The target is a bacterial transcriptional regulator of the CopG family. The site is mostly helical and mixes aromatic and aliphatic side chains with glutamines and glutamates.

Target sequence: MGERKFKQSDYMSLQLMEIESFRMALSHQSEENVSFQDAVVLWIAQGYADEFRTQYMKNKGEAEPATA

The binder is a nanobody (VHH) with this starting sequence: QVQLVETGGGLVQPGGSLKLSCAASGSNFRLLIMGWYRQAPGKQRELVATMVGDAYKHSEDSVKGRFTISRDNAKNTVYLQMNSLKPEDTAVYYCNAIRVLFGEREYWGQGTQVTVSS

Computed backbone of the complex, before any changes:
């Protein structure tokens, strides 16, 4: 059983998946094809990136309590 | 948990105006994808307008130029300003919110009746 640590590649992969879910929700609700690039811009500008970071760090702590 | 409460519906003559409000409870209102939908008798619920944050707005073509979505983040409230109302705008109007982070969750208000009749 390995110790779980923050890995930038895991963070980036999950965030990209969350941005794609966001893009799909926008496209469905607006009935327009929102591009991934436009979704990224909204994700950053509207504070989703900051909230993702907060929740990601919290979830990592809850899913695998610190060894300390 | 997000709760949505619509107000501002009513009876209005053709050509009139109404402003609907949707008060949202819960955290991080800015991160909700907000929308207005409507459902006329015997028809399916349809999108009217949607808004993400302060910058992204989209309105259905049939209401474009007449209806405007806006928000007040300090009051956790989204609005629908409806001008030049027509009988075909008669419907129950619903507020919708979508939270997408770590699992999509969708919330609906109970609706407010708008009736446009002479």
């Amino acid at each position: 059983m390995g110790e779980r640590k923050f890995k930038q590649s895991d963070y980036m992969s999950l965030q990209l998946m969350e941005i794609e879910s966001f893009r799909m929700a926008l496209s469905h609700q607006s009935e327009e094809n929102v591009s991934f690039q436009d979704a990224v811009v909204l994700w950053i500008a509207q504070g989703y990136a900051d909230e993702f970071r907060t929740q990601y760090m919290k979830n990592k702590g809850e899913a695998e309590p610190a060894t300390a | 948990q997000v709760q949505l409460v619509e107000t501002g519906g009513g009876l209005v003559q053709p050509g009139g105006s109404l402003k609907l409000s949707c008060a949202a409870s819960g955290s991080n209102f800015r991160l909700l994808i907000m929308g207005w939908y409507r459902q006329a008798p015997g028809k399916q619920r349809e999108l009217v307008a949607t808004m993400v944050g302060d910058a992204y707005k989209h309105s259905e073509d049939s209401v474009k130029g007449r209806f405007t979505i806006s928000r007040d983040n300090a009051k956790n409230t989204v609005y629908l300003q409806m001008n030049s109302l027509k009988p075909e705008d008669t419907a129950v109007y619903y507020c919708n919110a979508i939270r997408v982070l770590f699992g999509e969750r969708e919330y609906w208000g109970q609706g407010t009746q708008v009736t446009v009749s002479s």

All structures are computed, and the effect of each change is inferred from how a model rates the predicted interface, not from measurement. Residues are numbered sequentially along each chain, not by an antibody scheme.

At the start, the binder's CDR1 lies against target F22, L26, G47, Y48 and E51. CDR2 extends to target Q29, S30, E32 and L42, while CDR3 reaches target W43, F52 and Y56.

## Step 1: I98D/L101F

In CDR3, binder I98 grazes target Q29, and binder L101 rests against target W43, E51 and F52. With aspartate and phenylalanine in their places, predicted affinity is lower. No reliable binding pose emerges. The ring may crowd the leucine's site, or the acid may be poorly accommodated.

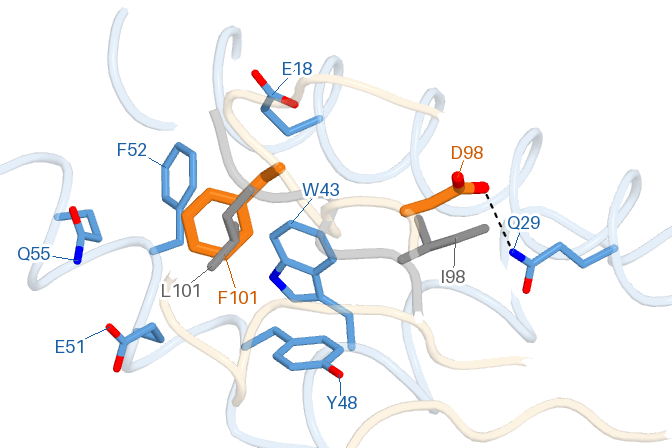
L101F and I98D near target Q29, W43, E51 and F52, with old side chains gray, new ones orange and target residues blue. Only one of the repeated predictions is pictured each time, with dashes for its possible hydrogen bonds; the discussion ignores those that don't recur across predictions.

## Step 2: Y56I/L101R

Binder Y56, a CDR2 residue touching target L42, becomes isoleucine, and binder L101, beside target W43 and F52, becomes arginine. The result is expected to be a much weaker binder, and its placement is uncertain. A charge among aromatic rings is a plausible cost, even with target E51 nearby, though Y56I may contribute.

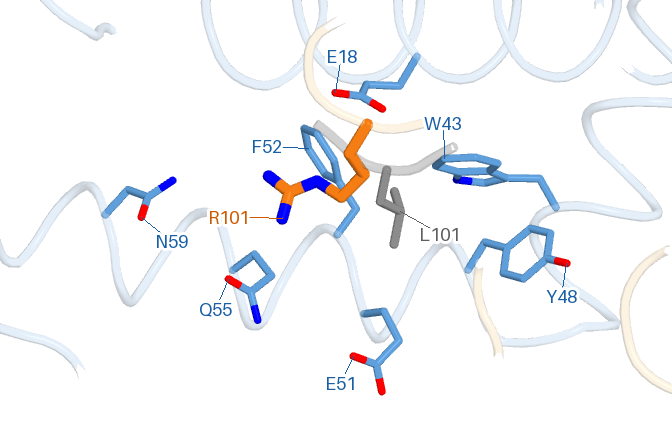
L101R beside target W43, Y48, E51 and F52.

## Step 3: D54T/V100H

Binder D54 in CDR2 lightly touches target Q46, while binder V100 in CDR3 sits against target F22 and Y48. Predicted affinity is far lower after these changes, with no dependable pose. Histidine may be too large or polar for the valine's site, but its effect cannot be separated from the threonine's.

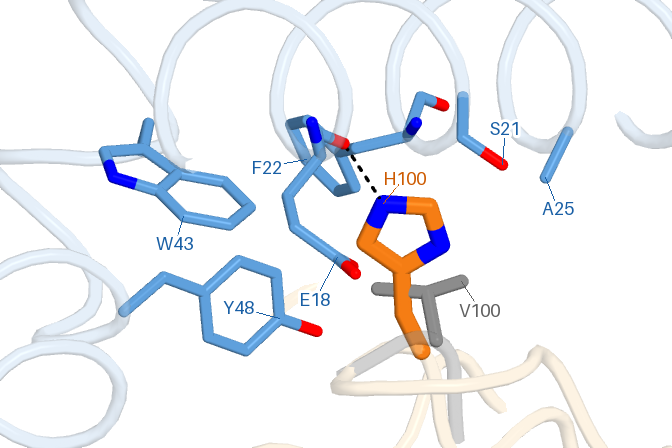
V100H with target S21, F22 and Y48.

## Step 4: V52E/N96D

Two acids replace binder V52 in CDR2, which contacts target F22 and L26, and binder N96 in CDR3, which hydrogen-bonds to target Q29. This variant is expected to bind much more weakly. Its contacts are unresolved, but stripping water from a carboxylate beside hydrophobic residues would probably be costly.

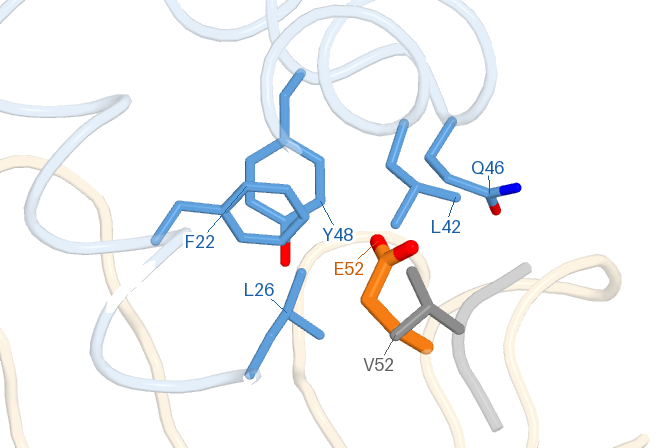
V52E near target F22, L26 and Q46.

## Step 5: I98R/F102K

Binder I98 only brushes target Q29. Binder F102, also in CDR3, lies against target F52, Q55 and Y56 and makes a backbone hydrogen bond to target E18. Making both basic leaves predicted affinity far lower. The binder cannot be placed with confidence, and lost aromatic packing is one likely cause.

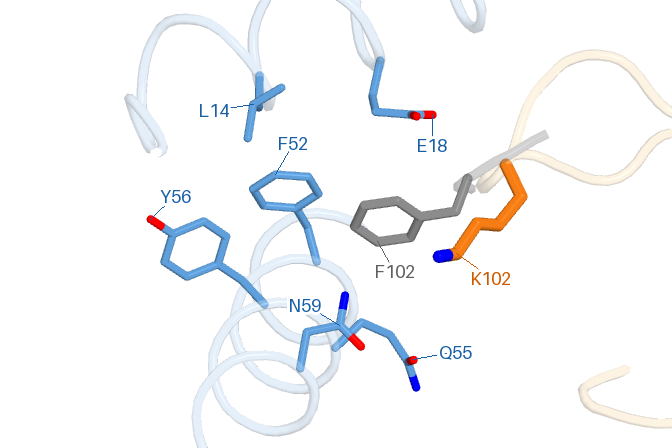
F102K with target E18, F52, Q55 and Y56.

## Step 6: A55P/N96F

Proline replaces binder A55, a CDR2 residue just touching target Q46, and phenylalanine replaces binder N96, a hydrogen-bond partner of target Q29. The design is expected to be a weaker binder. P55 has no steady contact, F96 only grazes target Q29, and binder L31 loses contact with target G47. The missing hydrogen bond or a constrained CDR2 backbone could be responsible.

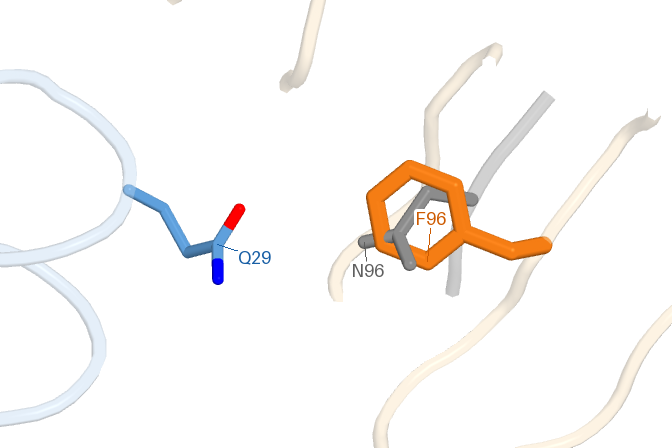
N96F beside target Q29.

## Step 7: L31F/V100Y

Binder L31 in CDR1 nestles against target G47, Y48 and E51, with a backbone hydrogen bond to Y48. Binder V100 meets target F22 and Y48. With aromatic rings at both positions, predicted affinity is much lower. No clear pose results, perhaps because the larger side chains crowd the space around target Y48.

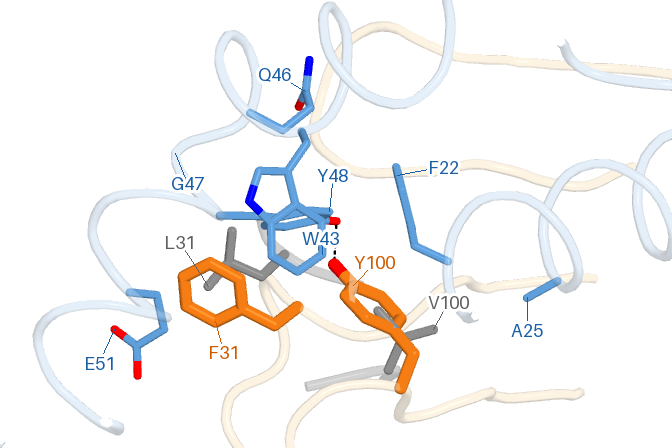
L31F and V100Y around target F22, G47, Y48 and E51.

## Step 8: L31P

Binder L31, whose side chain and backbone both engage target Y48, changes alone to proline. A much weaker binder is predicted, with no trustworthy pose. Proline has less reach, restricts the backbone and lacks an amide hydrogen, so it could disrupt both the packing and the hydrogen bond.

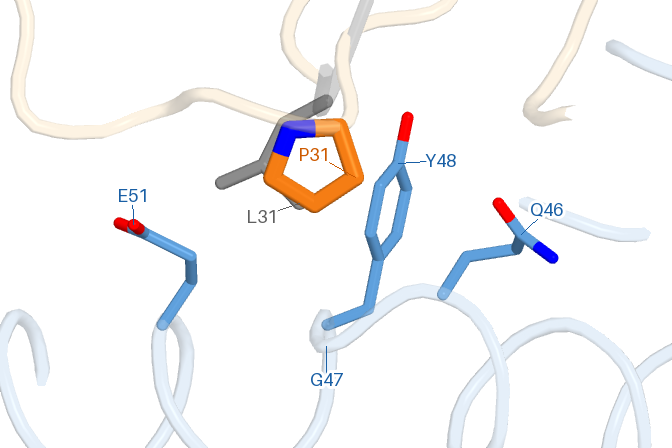
L31P beside target G47, Y48 and E51.

## Step 9: V52T/L101T

Threonines replace binder V52, next to target F22 and L26, and binder L101, next to target W43, E51 and F52. Predicted affinity falls sharply, and the new contacts are uncertain. A short, polar residue at 101 probably covers the aromatic surface poorly, although neither change is tested alone.

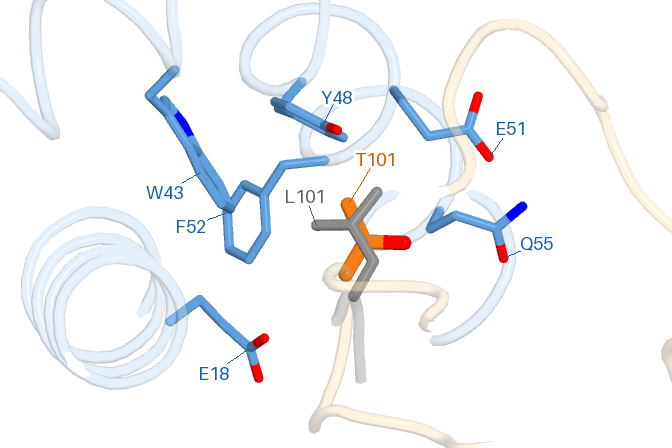
L101T with target W43, E51 and F52.

## Step 10: H58Q

Binder H58 in CDR2 contacts target S30 and E32, hydrogen-bonding to the S30 backbone and to E32. With glutamine here, predicted affinity is essentially unchanged. Q58 still touches target S30 but loses both bonds. New contacts may compensate, as binder I33 and I98 meet target Q29 and binder V52 meets target Y48. The starting sequence remains the working design.

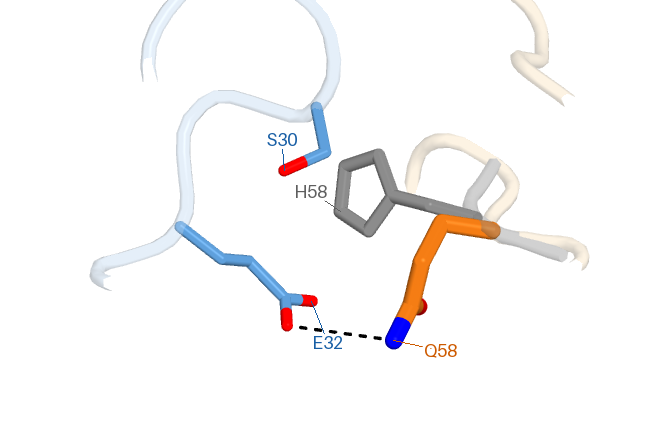
H58Q beside target S30 and E32.

## Step 11: D54E/Y56F

Binder D54, at the edge of target Q46, lengthens to glutamate, and binder Y56, against target L42, loses its hydroxyl. The variant is expected to be a stronger binder and becomes the working design. E54 stays peripheral, whereas F56 now contacts target L26, S30, V34 and L42, and binder I98 settles against target Q29. The less polar ring plausibly suits this largely hydrophobic patch, though the gain belongs to the pair.

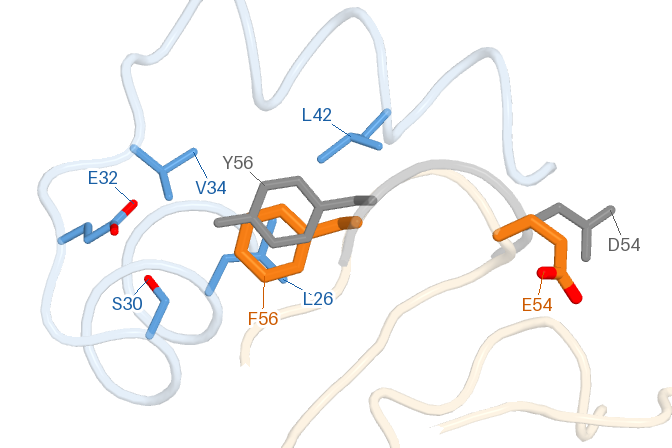
Y56F and D54E with target L26, S30, V34 and L42.

## Step 12: V52S

In the working design, binder V52 touches target F22, L26 and Y48. Predicted affinity is higher with serine, and the change is kept. S52 hydrogen-bonds to target Q46, as does the backbone of binder R30. In CDR3, V100 trades target Y48 for S21, L101 gains target E18, and F102 loses target Y56. A small hydroxyl-bearing residue that reaches target Q46 appears to be worth more here than valine's packing.

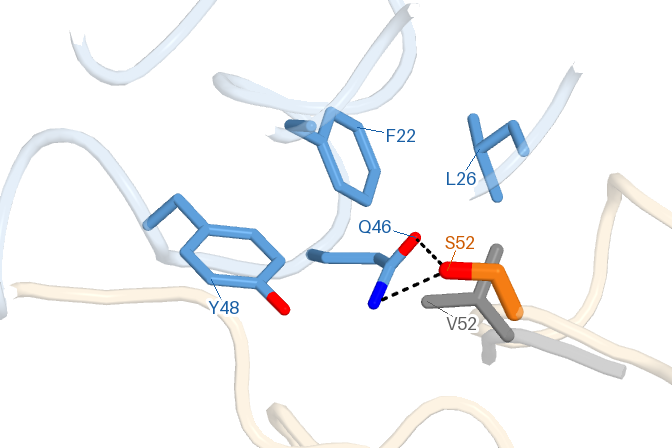
V52S among target F22, L26, Q46 and Y48.

## Step 13: A55V

Binder A55, now in slight contact with target L42, grows to valine. Predicted affinity stays about level, so the working design keeps alanine. V55 finds no stable partner, and binder R30 loses its bond to target Q46. This side chain seems to contribute little to the interface.

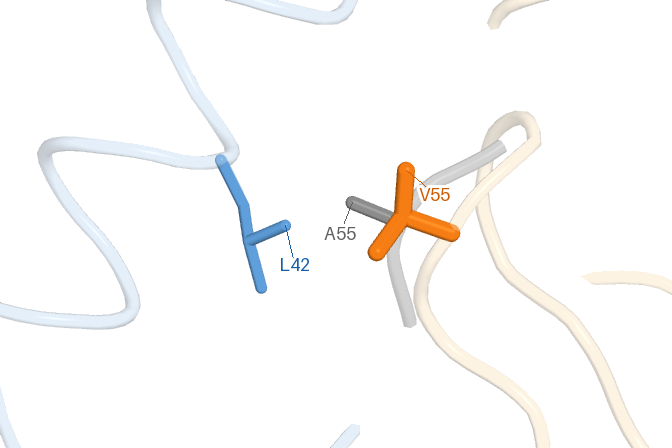
A55V near target L42.

## Step 14: L31R/L101V

Binder L31 now lies along target Q46, G47, Y48 and E51, and binder L101 contacts target E18, W43, Y48, E51 and F52. Arginine and valine are expected to make a far weaker binder. No reliable pose is available, but either change could remove close packing supplied by a leucine.

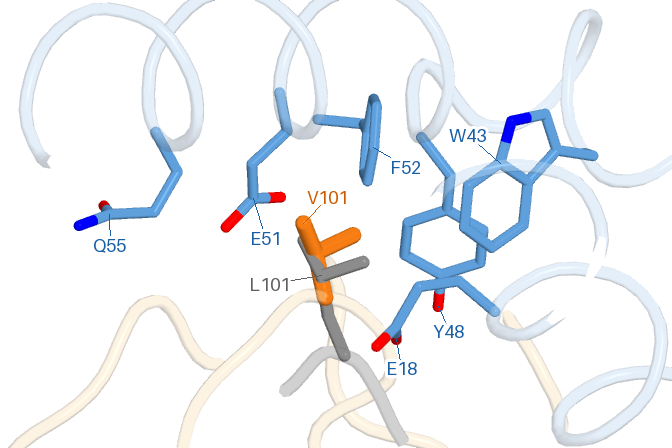
L101V with target E18, W43, Y48, E51 and F52.

## Step 15: L31K/F102M

Lysine replaces binder L31 beside target Y48 and E51, and methionine replaces binder F102 against target F52 and Q55. Predicted affinity is much lower, and the pose is uncertain. Any attraction between lysine and target E51 seems insufficient to offset giving up the leucine and the ring.

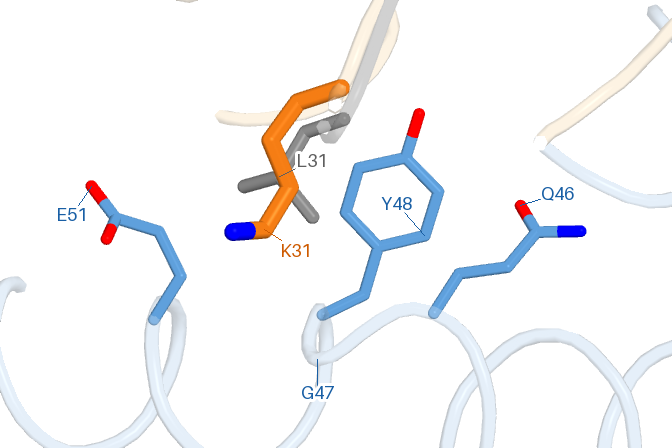
L31K near target G47, Y48 and E51.

## Step 16: R30K/E104R

Binder R30 in CDR1 bonds through its backbone to target Q46, while binder E104 in CDR3 skims target A25. Changing both gives higher predicted affinity, and the pair is carried forward. K30 only grazes target Q46, and R104 has no persistent contact. Binder T50 gains a hydrogen bond to target Q29 and binder S52 a backbone bond to target Q46, while binder L101 leaves target E18. The changed residues' own contacts do not explain the gain, which may be indirect.

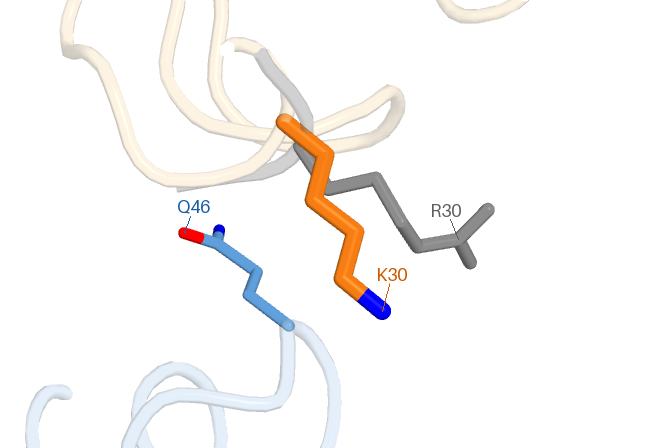
R30K beside target Q46.

## Step 17: S52A/G53R

Binder S52 holds target Q46 through side chain and backbone, and its CDR2 neighbour G53 just reaches the same residue. With alanine and arginine, the design is expected to be a much weaker binder. A52 keeps the backbone bond and touches target L42. R53 contacts target L42, A45 and Q46 and bonds to the A45 backbone. Binder K30 and V100 also gain backbone bonds, but the serine's side-chain bond and the bond from binder T50 to target Q29 disappear. These losses, or the loss of glycine's flexibility, may outweigh the added contacts.

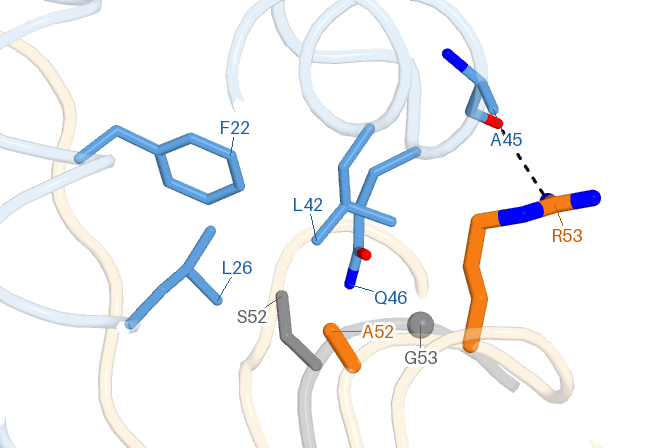
S52A and G53R with target L42, A45 and Q46.

## Step 18: G53K

Binder G53, in marginal contact with target Q46, changes alone to lysine. Predicted affinity is far lower. K53 only brushes target S30 and E32. Binder L31 loses target G47, binder S52 loses its backbone bond to target Q46, and binder framework residue Y37 loses its bond to target Q29. These scattered losses suggest that glycine permits a loop shape that seats the whole binder, which would also fit step 17.

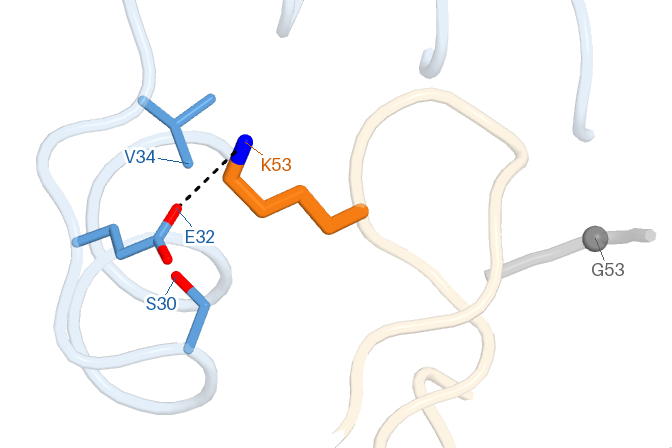
G53K near target S30, E32 and V34, with the old binder laid onto the new pose.

## Final design

The best design is the working design from step 16, carrying R30K/V52S/D54E/Y56F/E104R. It is expected to be a much stronger binder than the start, and its interface is predicted with confidence.

Final sequence: QVQLVETGGGLVQPGGSLKLSCAASGSNFKLLIMGWYRQAPGKQRELVATMSGEAFKHSEDSVKGRFTISRDNAKNTVYLQMNSLKPEDTAVYYCNAIRVLFGRREYWGQGTQVTVSS

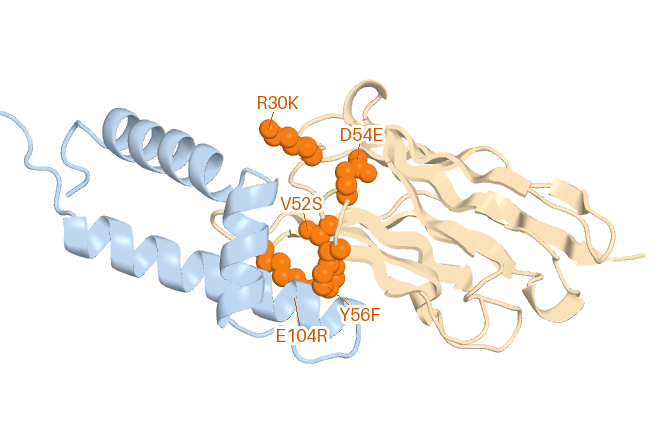
The final complex, with the target pale blue, the binder pale orange and side chains that differ from the start as orange spheres.

## What the target wants

The predictions favor leucine at binder 31 against target G47, Y48 and E51, valine at binder 100 against target F22, and leucine and phenylalanine at binder 101 and 102 around target F52. Every variant altering these positions has lower predicted affinity, although only position 31 is changed alone.

In CDR2, they favor serine at 52 to bond with target Q46, glycine at 53, and phenylalanine at 56, introduced together with E54, against target L26, V34 and L42. Binder Y37 and T50 supply hydroxyls for target Q29. Binder 55 tolerates valine and 58 glutamine, while K30 and R104 are favored as a pair despite little direct contact.

The predictions argue against charged, polar or larger replacements at the hydrophobic anchors, proline at binder 31, and long basic side chains at binder 53, even when these add contacts.